Client: The target is the glutathione S-transferase TCHQD from Arabidopsis thaliana: MQLYHHPYSIDSQRVRLALEEKGIDYTSYHVNPITGKHMDPSFFRMNPNAKLPVFRNGSHIILDTIEIIEYLERIAEVSSGIEDATFNREVVEWMRKIREWESKLFTLAHIPDNRRLYVSKFLRMVVIARMAESPDLASAYHRKLREAYDTEDKLKDPGALRRSKDHLLRLLDEVETKLEGTTYLAGNEFSMADVMLIPVLARLSLLDLEEEYISSRKNLAEYWALVRRRPSYKKVIGRYFNGWRKYATLVKTWMFVRVRSLLRKY

The starting binder is an antibody Fv: VH: EVQLVESGGGVVQPGRSLRLSCSASGFTFSSYWMNWVRQAPGKGLEWVAHIASSGTRTYYADSVKGRFTISRDNSKNTLFLQMDSLRPEDTGVYFCAREEDEYNDAFDIWGQGTPVTVSS VL: DIQMTQSPSSLSASVGDRVTITCRASQDIDNYLNWYQQTPGKAPKLLIYDASILQSGVPSRFSGSGSGTDYTFTISSLQPEDIATYYCQQYYDYPLTFGQGTKLQIT

Co-folded model of the target and the binder:
Amino acid sequence: MQLYHHPYSIDSQRVRLALEEKGIDYTSYHVNPITGKHMDPSFFRMNPNAKLPVFRNGSHIILDTIEIIEYLERIAEVSSGIEDATFNREVVEWMRKIREWESKLFTLAHIPDNRRLYVSKFLRMVVIARMAESPDLASAYHRKLREAYDTEDKLKDPGALRRSKDHLLRLLDEVETKLEGTTYLAGNEFSMADVMLIPVLARLSLLDLEEEYISSRKNLAEYWALVRRRPSYKKVIGRYFNGWRKYATLVKTWMFVRVRSLLRKY
Amino acid sequence: EVQLVESGGGVVQPGRSLRLSCSASGFTFSSYWMNWVRQAPGKGLEWVAHIASSGTRTYYADSVKGRFTISRDNSKNTLFLQMDSLRPEDTGVYFCAREEDEYNDAFDIWGQGTPVTVSS
Amino acid sequence: DIQMTQSPSSLSASVGDRVTITCRASQDIDNYLNWYQQTPGKAPKLLIYDASILQSGVPSRFSGSGSGTDYTFTISSLQPEDIATYYCQQYYDYPLTFGQGTKLQIT
Repeated sequence: MQLYHHPYSIDSQRVRLALEEKGIDYTSYHVNPITGKHMDPSFFRMNPNAKLPVFRNGSHIILDTIEIIEYLERIAEVSSGIEDATFNREVVEWMRKIREWESKLFTLAHIPDNRRLYVSKFLRMVVIARMAESPDLASAYHRKLREAYDTEDKLKDPGALRRSKDHLLRLLDEVETKLEGTTYLAGNEFSMADVMLIPVLARLSLLDLEEEYISSRKNLAEYWALVRRRPSYKKVIGRYFNGWRKYATLVKTWMFVRVRSLLRKY
Repeated sequence: EVQLVESGGGVVQPGRSLRLSCSASGFTFSSYWMNWVRQAPGKGLEWVAHIASSGTRTYYADSVKGRFTISRDNSKNTLFLQMDSLRPEDTGVYFCAREEDEYNDAFDIWGQGTPVTVSS
Repeated sequence: DIQMTQSPSSLSASVGDRVTITCRASQDIDNYLNWYQQTPGKAPKLLIYDASILQSGVPSRFSGSGSGTDYTFTISSLQPEDIATYYCQQYYDYPLTFGQGTKLQIT
């Protein structure tokens, strides 16, 4: 089983947490979306939406995070012969609700404009270069170029940013209320609902927003402390939030982007 | 001064019960996760149980699960360990320990320990 | 359960010596490791957390390093007050587990 992902991608973290919690072995391939590697023609043919993660098991290619997790549930059931009772209707409803929050716009709104615009310009030039190199994929690359411009337009719209924040606040308030009565999100046992939520909280931590969004909510704060103690969290997220790995990734990514921009080799 | 003081240890026969207490002072007790750690005579340290700051979330070592109950009273700054169905292998010194107030299971403050002996 | 194996079990050294204690985990624990000092008749004291970070108030002669399964605790210049038993402890997964201890004596 192969996973194409990036350690700082929310959906990549979701799938990796699911894999680790189920004890499923996989081969990890890092694809950095800031460098434009997800737009390389070979990867783009496998994944025309250029989204991470990409899960592959033989000829099976699965792109949707919830669909990947559902597939992993079936694999775990076949190998153990035991259906996981913690994967039920409430869990699936929580997974869908958590996925509806637009994390990309929220994240980009917290990055300094000069860095964000520089990377955005670089990625658009990469897409343009790939369109020229692979005419058979030109329509799909053009769609990705439009998406990049649409994202820039949304970042200029204060209403869109406010709606994303308000959505997150409502989600976290609902989670806070649920956690009053249960250890984990969908009951007293860890489930795939927690797998979907944990990377949202980790993103808030990465952006230095814990006090505003997490610590202000007593049950959520205690939940956040609890889930960070799990080996799955430590391996998938905690390892990469260590200062040296985080800074090494930032430096390598920035140098790649700067060098390619200066050389005009996209 | 930050301090933890255990009490309630003693000598008991197998199958009997003991209740240990740990009195905290010098810090905001209700903000910290708390632990029990034991040390058999001449042996190393063994983690027993922990409890969340609010008291609602607990976890136990397999060797004591179902027999021991960790609890806390935040209004009295006191941690408890109810030990039922005691066995000779439960013999040792029992320490209460405070976790760092940040994300890790590092025990930065320890009590002096209270001895428990389970023998016929 | 993650087993923690310390080496050596006991050690004698002279004041001023460099002392090294090793701790091996039965699986990768990704620097989720603490070191404690327990002087005779006293409770343990946290010295190092996250494999390498000194706890506040701990002398700089103490240090920790390592990665994966193999970790090292070092006293750069042994002092008389360092007579103790030293324990490593992993916090990667439950149950939390300690090494068996290393008894340090001064000759």

How does it sit on the target?

Consultant: All structures and binding effects here are inferred by computation, not measured. Numbering is sequential along each chain; binder residues carry VH or VL, and the rest belong to the target.

The Fv covers a mostly helical patch. VH S53, VH S54 and VH T56 hydrogen-bond to E222, and VH R57 adds a salt bridge. VH W33 lies against A225, L226 and R229, while VH E99 and VH D105 pair with R229's charge. The VL loops reach P231, K234, R239 and R245.

Client: What does the first step, VH R57K/Y103D, do?

Consultant: Predicted binding is probably weaker, so the start remains the running best. In CDR-H2, lysine touches T183 and L226 but loses arginine's salt bridge to E222 and its hydrogen bonds to the backbone of L179, T182 and T183. Nearby serine bonds to E222 also disappear. In CDR-H3, aspartate trades packing against R228 for a salt bridge. The thinner E222 network may outweigh that, though neither substitution is isolated.

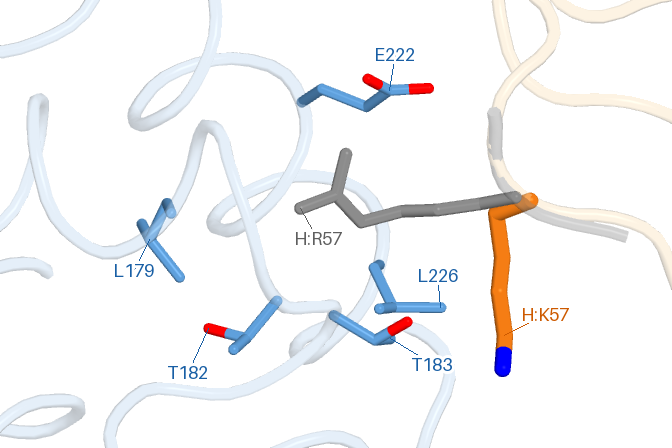
VH R57K near L179, T182, T183, E222 and L226, with the old side chain gray, the new one orange and target residues blue. Throughout, dashed lines are the polar contacts of just the one model drawn; a bond that most other predictions lack is treated as absent in the text.

Client: And VH H50W with VL Y91E?

Consultant: That is a large predicted loss. Beforehand, VH H50 in CDR-H2 grazes R229, and VL Y91 in CDR-L3 bonds to K234 through its backbone. The variant cannot be placed reliably, so no new contacts explain the loss.

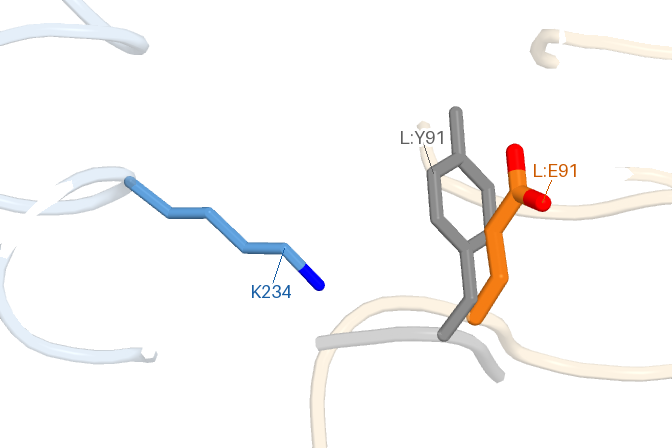
VL Y91E beside target K234.

Client: How about VH H50F/S53R, both in CDR-H2?

Consultant: Predicted binding is much weaker, again without a dependable model of the complex. Arginine may disrupt the serine's hydrogen bonds to E222, but the phenylalanine could also be responsible.

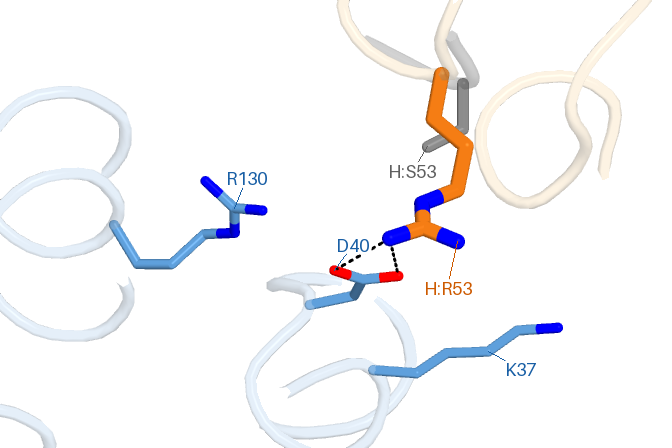
VH S53R with target K37, D40 and R130, the old binder overlaid on the new pose.

Client: What comes of VH H50Y/N104Y?

Consultant: A large predicted gain makes this the running best. VH position 50 exchanges a faint touch on R229 for one on L226. In CDR-H3, an asparagine with no lasting contact becomes a tyrosine resting against R228 and R229. Aromatic rings pack well along arginine side chains, which may help, but the credit belongs to the pair.

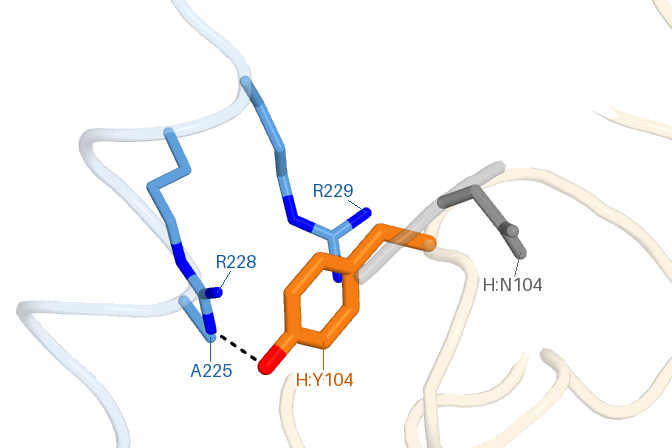
VH N104Y near target A225, R228 and R229.

Client: From there, what about VH Y50H with VL Y91Q?

Consultant: Predicted binding is far weaker, and both tyrosines stay. With no trustworthy placement, the fate of their contacts with L226 and K234 is unknown. Either substitution could be to blame.

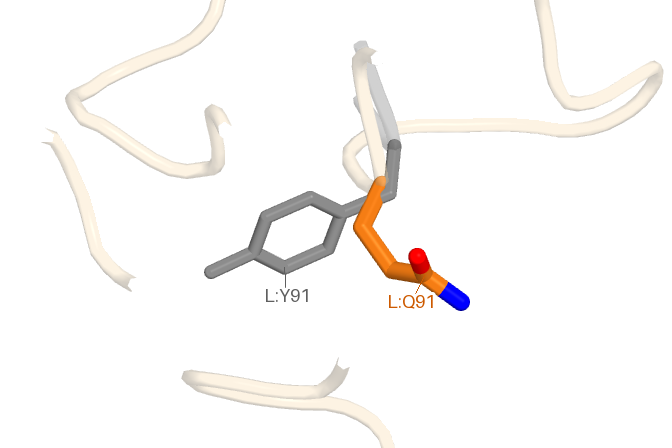
VL Y91Q, with the old binder overlaid on the new pose.

Client: What does VH E102A do in CDR-H3?

Consultant: Predicted binding is essentially unchanged, so it is not kept. Glutamate has no steady partner, whereas alanine touches A225. VH Y50 and VH Y103 gain contacts, but VH Y104 leaves R228 and R229, and VH R57 loses its packing against T183. These shifts may cancel.

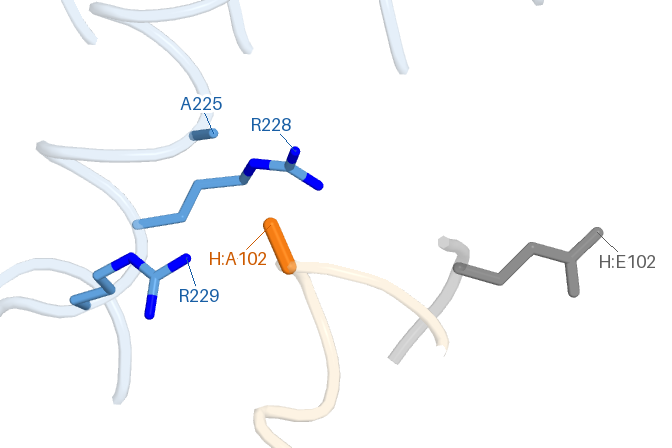
VH E102A near target A225, R228 and R229, the old binder overlaid on the new pose.

Client: And VL D93L, in CDR-L3?

Consultant: It brings a predicted loss. Leucine lies against P231 just as aspartate does, so the greasier side chain finds no new partner. Elsewhere, contacts form with R229 and K234, while VH R57 loses some with L179 and T183. This mixed picture does not clearly explain the result.

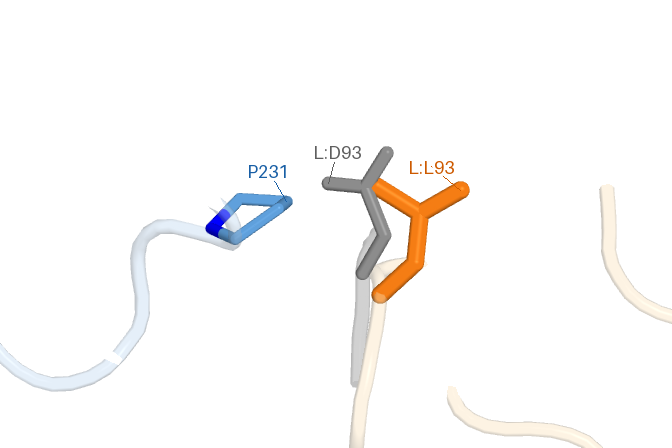
VL D93L beside target P231.

Client: How does VH E102S fare?

Consultant: Predicted binding is stronger, and the serine joins the running best. It touches A225 and hydrogen-bonds to R228 through both backbone and side chain. VH Y50 now meets R229, VH R57 meets L226 and VH Y103 bonds to S205, although VH Y104 leaves R228 and R229. Alanine also removes the charge and reaches A225 without a predicted gain, so the bonds to R228 plausibly make the difference.

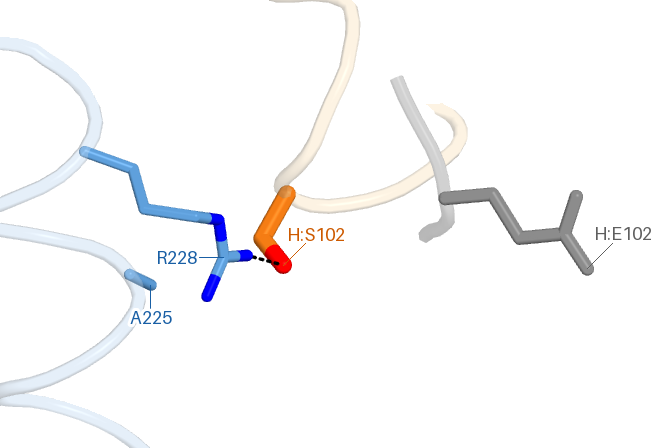
VH E102S near target A225 and R228, the old binder overlaid on the new pose.

Client: What happens with VH S53Y?

Consultant: Predicted binding stays about level, and serine is retained. Tyrosine gives up serine's bonds to E222, but lies against K218 and E222 and hydrogen-bonds to their backbones. It looks like an even trade, and suggests there is room here for a ring.

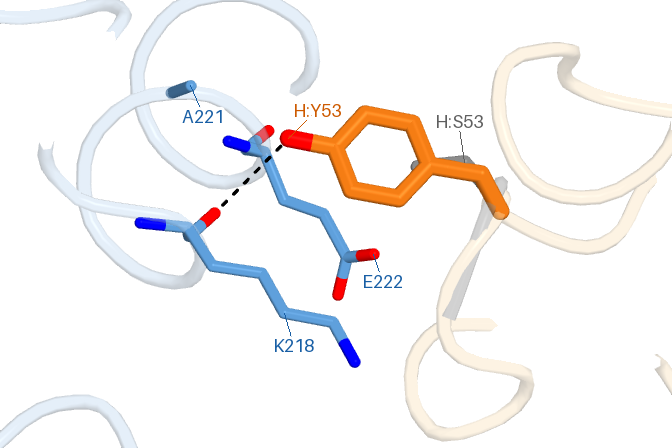
VH S53Y near target K218, A221 and E222.

Client: What about its CDR-H2 neighbour, with VH A52D?

Consultant: The predicted loss is large. Alanine sits directly against E222, and the aspartate variant has no reliable binding arrangement. Repulsion between two closely placed carboxylates is a likely reason.

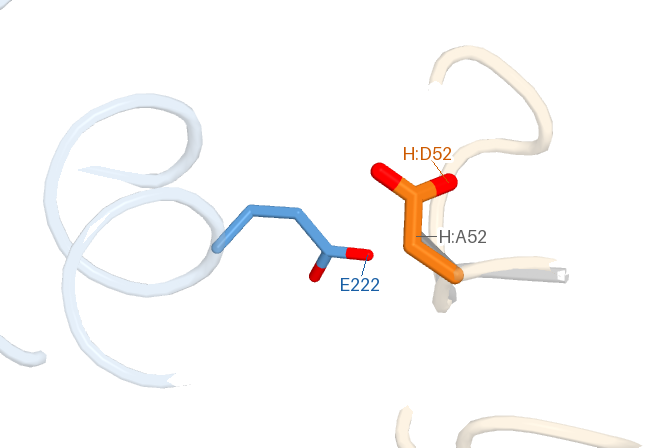
VH A52D beside target E222.

Client: And VH A52N?

Consultant: Here too, predicted binding is much weaker. Asparagine hardly reaches E222, VH W33 and VH S53 each lose a contact with that residue, and VH Y50 leaves R229. New bonds to T183 and K234 apparently cannot compensate. Since asparagine is neutral, size or shape probably matters here as well as charge.

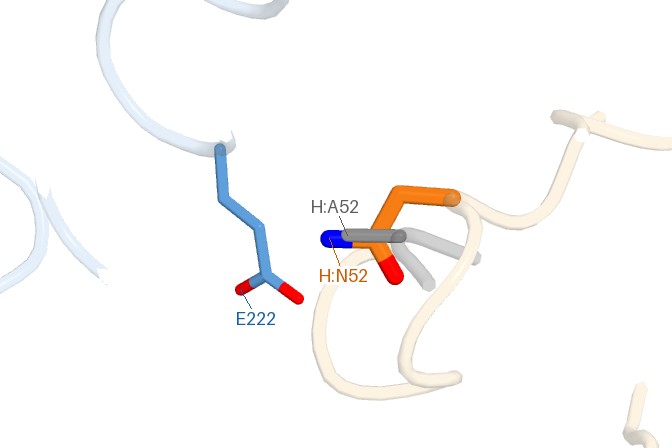
VH A52N beside target E222.

Client: What does VH A52S give?

Consultant: It gives a predicted gain and becomes the running best. Serine keeps alanine's packing against E222 and adds a hydrogen bond to it, though VH R57 loses its own packing there. The hydroxyl seems small enough to fit where aspartate and asparagine do not, while offering the carboxylate another donor.

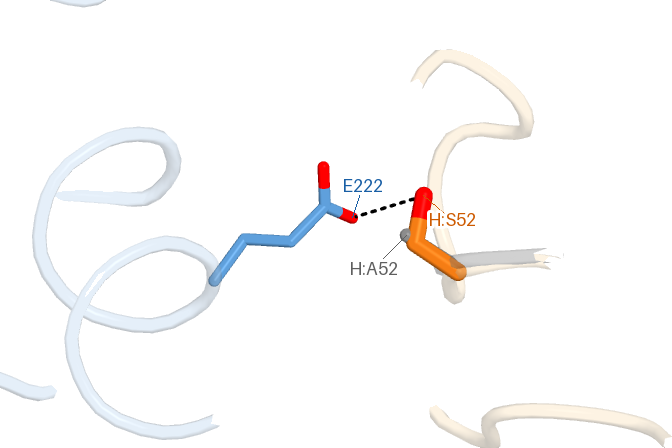
VH A52S beside target E222.

Client: How does VH W33V/S102K compare?

Consultant: Predicted binding is far weaker. In the running best, the CDR-H1 tryptophan spans E222, A225, L226 and R229, and the serine bonds to R228. The variant has no credible placement. Valine probably cannot cover that surface, and lysine may repel R228, but their effects cannot be separated.

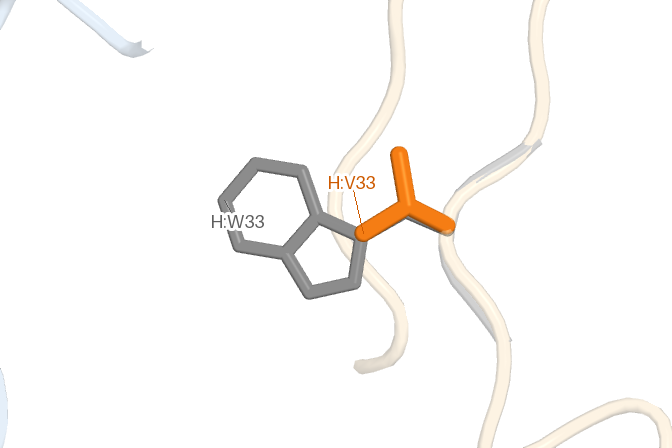
VH W33V, with the old binder overlaid on the new pose.

Client: And VH Y104N with VL Y91E?

Consultant: The result is a predicted loss, so neither is kept. By this step, VH Y104 rests against W244 and hydrogen-bonds to its backbone; asparagine holds no stable contact. VL E91 preserves the backbone bond to K234, and VH R57 gains one to the backbone of L179. That points toward the missing W244 contact, without clearing the glutamate.

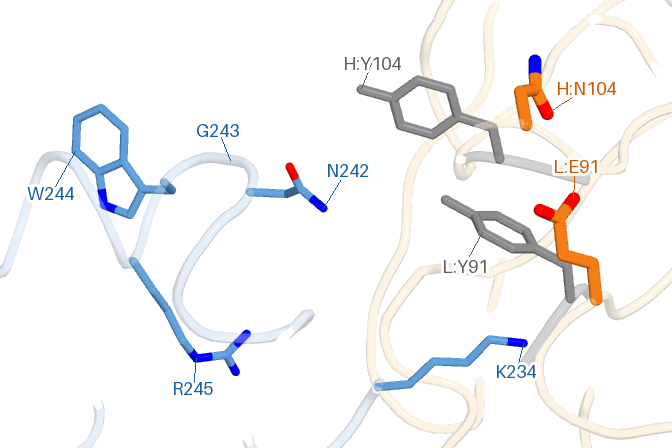
VL Y91E and VH Y104N with target K234, N242, G243, W244 and R245.

Client: Which design ranks best overall?

Consultant: The one carrying VH H50Y/A52S/E102S/N104Y, with VL unchanged. Its predicted binding is much stronger than the start's, and its interface is modelled with confidence. Its sequence is: VH: EVQLVESGGGVVQPGRSLRLSCSASGFTFSSYWMNWVRQAPGKGLEWVAYISSSGTRTYYADSVKGRFTISRDNSKNTLFLQMDSLRPEDTGVYFCAREEDSYYDAFDIWGQGTPVTVSS VL: DIQMTQSPSSLSASVGDRVTITCRASQDIDNYLNWYQQTPGKAPKLLIYDASILQSGVPSRFSGSGSGTDYTFTISSLQPEDIATYYCQQYYDYPLTFGQGTKLQIT

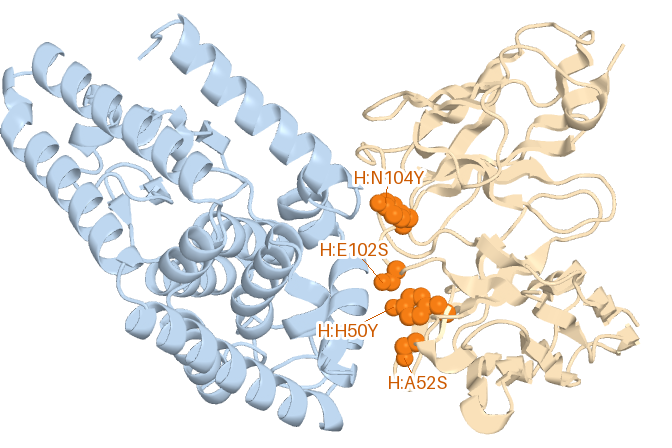
The whole final complex, with the target pale blue, the binder pale orange and side chains that differ from the start as orange spheres.

Client: So what does this target want from a binder?

Consultant: The predictions favor hydrogen-bond donors around E222: serines at VH 52, 53 and 54, threonine at VH 56 and probably arginine at VH 57. VH 53 tolerates tyrosine, but VH 52 seems to need something small. Serine is also preferred at VH 102, beside R228.

Aromatics supply much of the modelled packing: VH W33 across the helix, VH Y50 and VL Y94 at R229, VH Y103 at R228, and VH Y104 at W244. Acidic residues meet the basic surface, with VH E99 at R229, VH D105 at K234, and VL D30 and VL D50 at R245, though these are never varied.

The predictions argue against aspartate or asparagine at VH 52 and leucine at VL 93. Replacing VH W33 or VL Y91 also looks risky, although that evidence comes only from paired substitutions.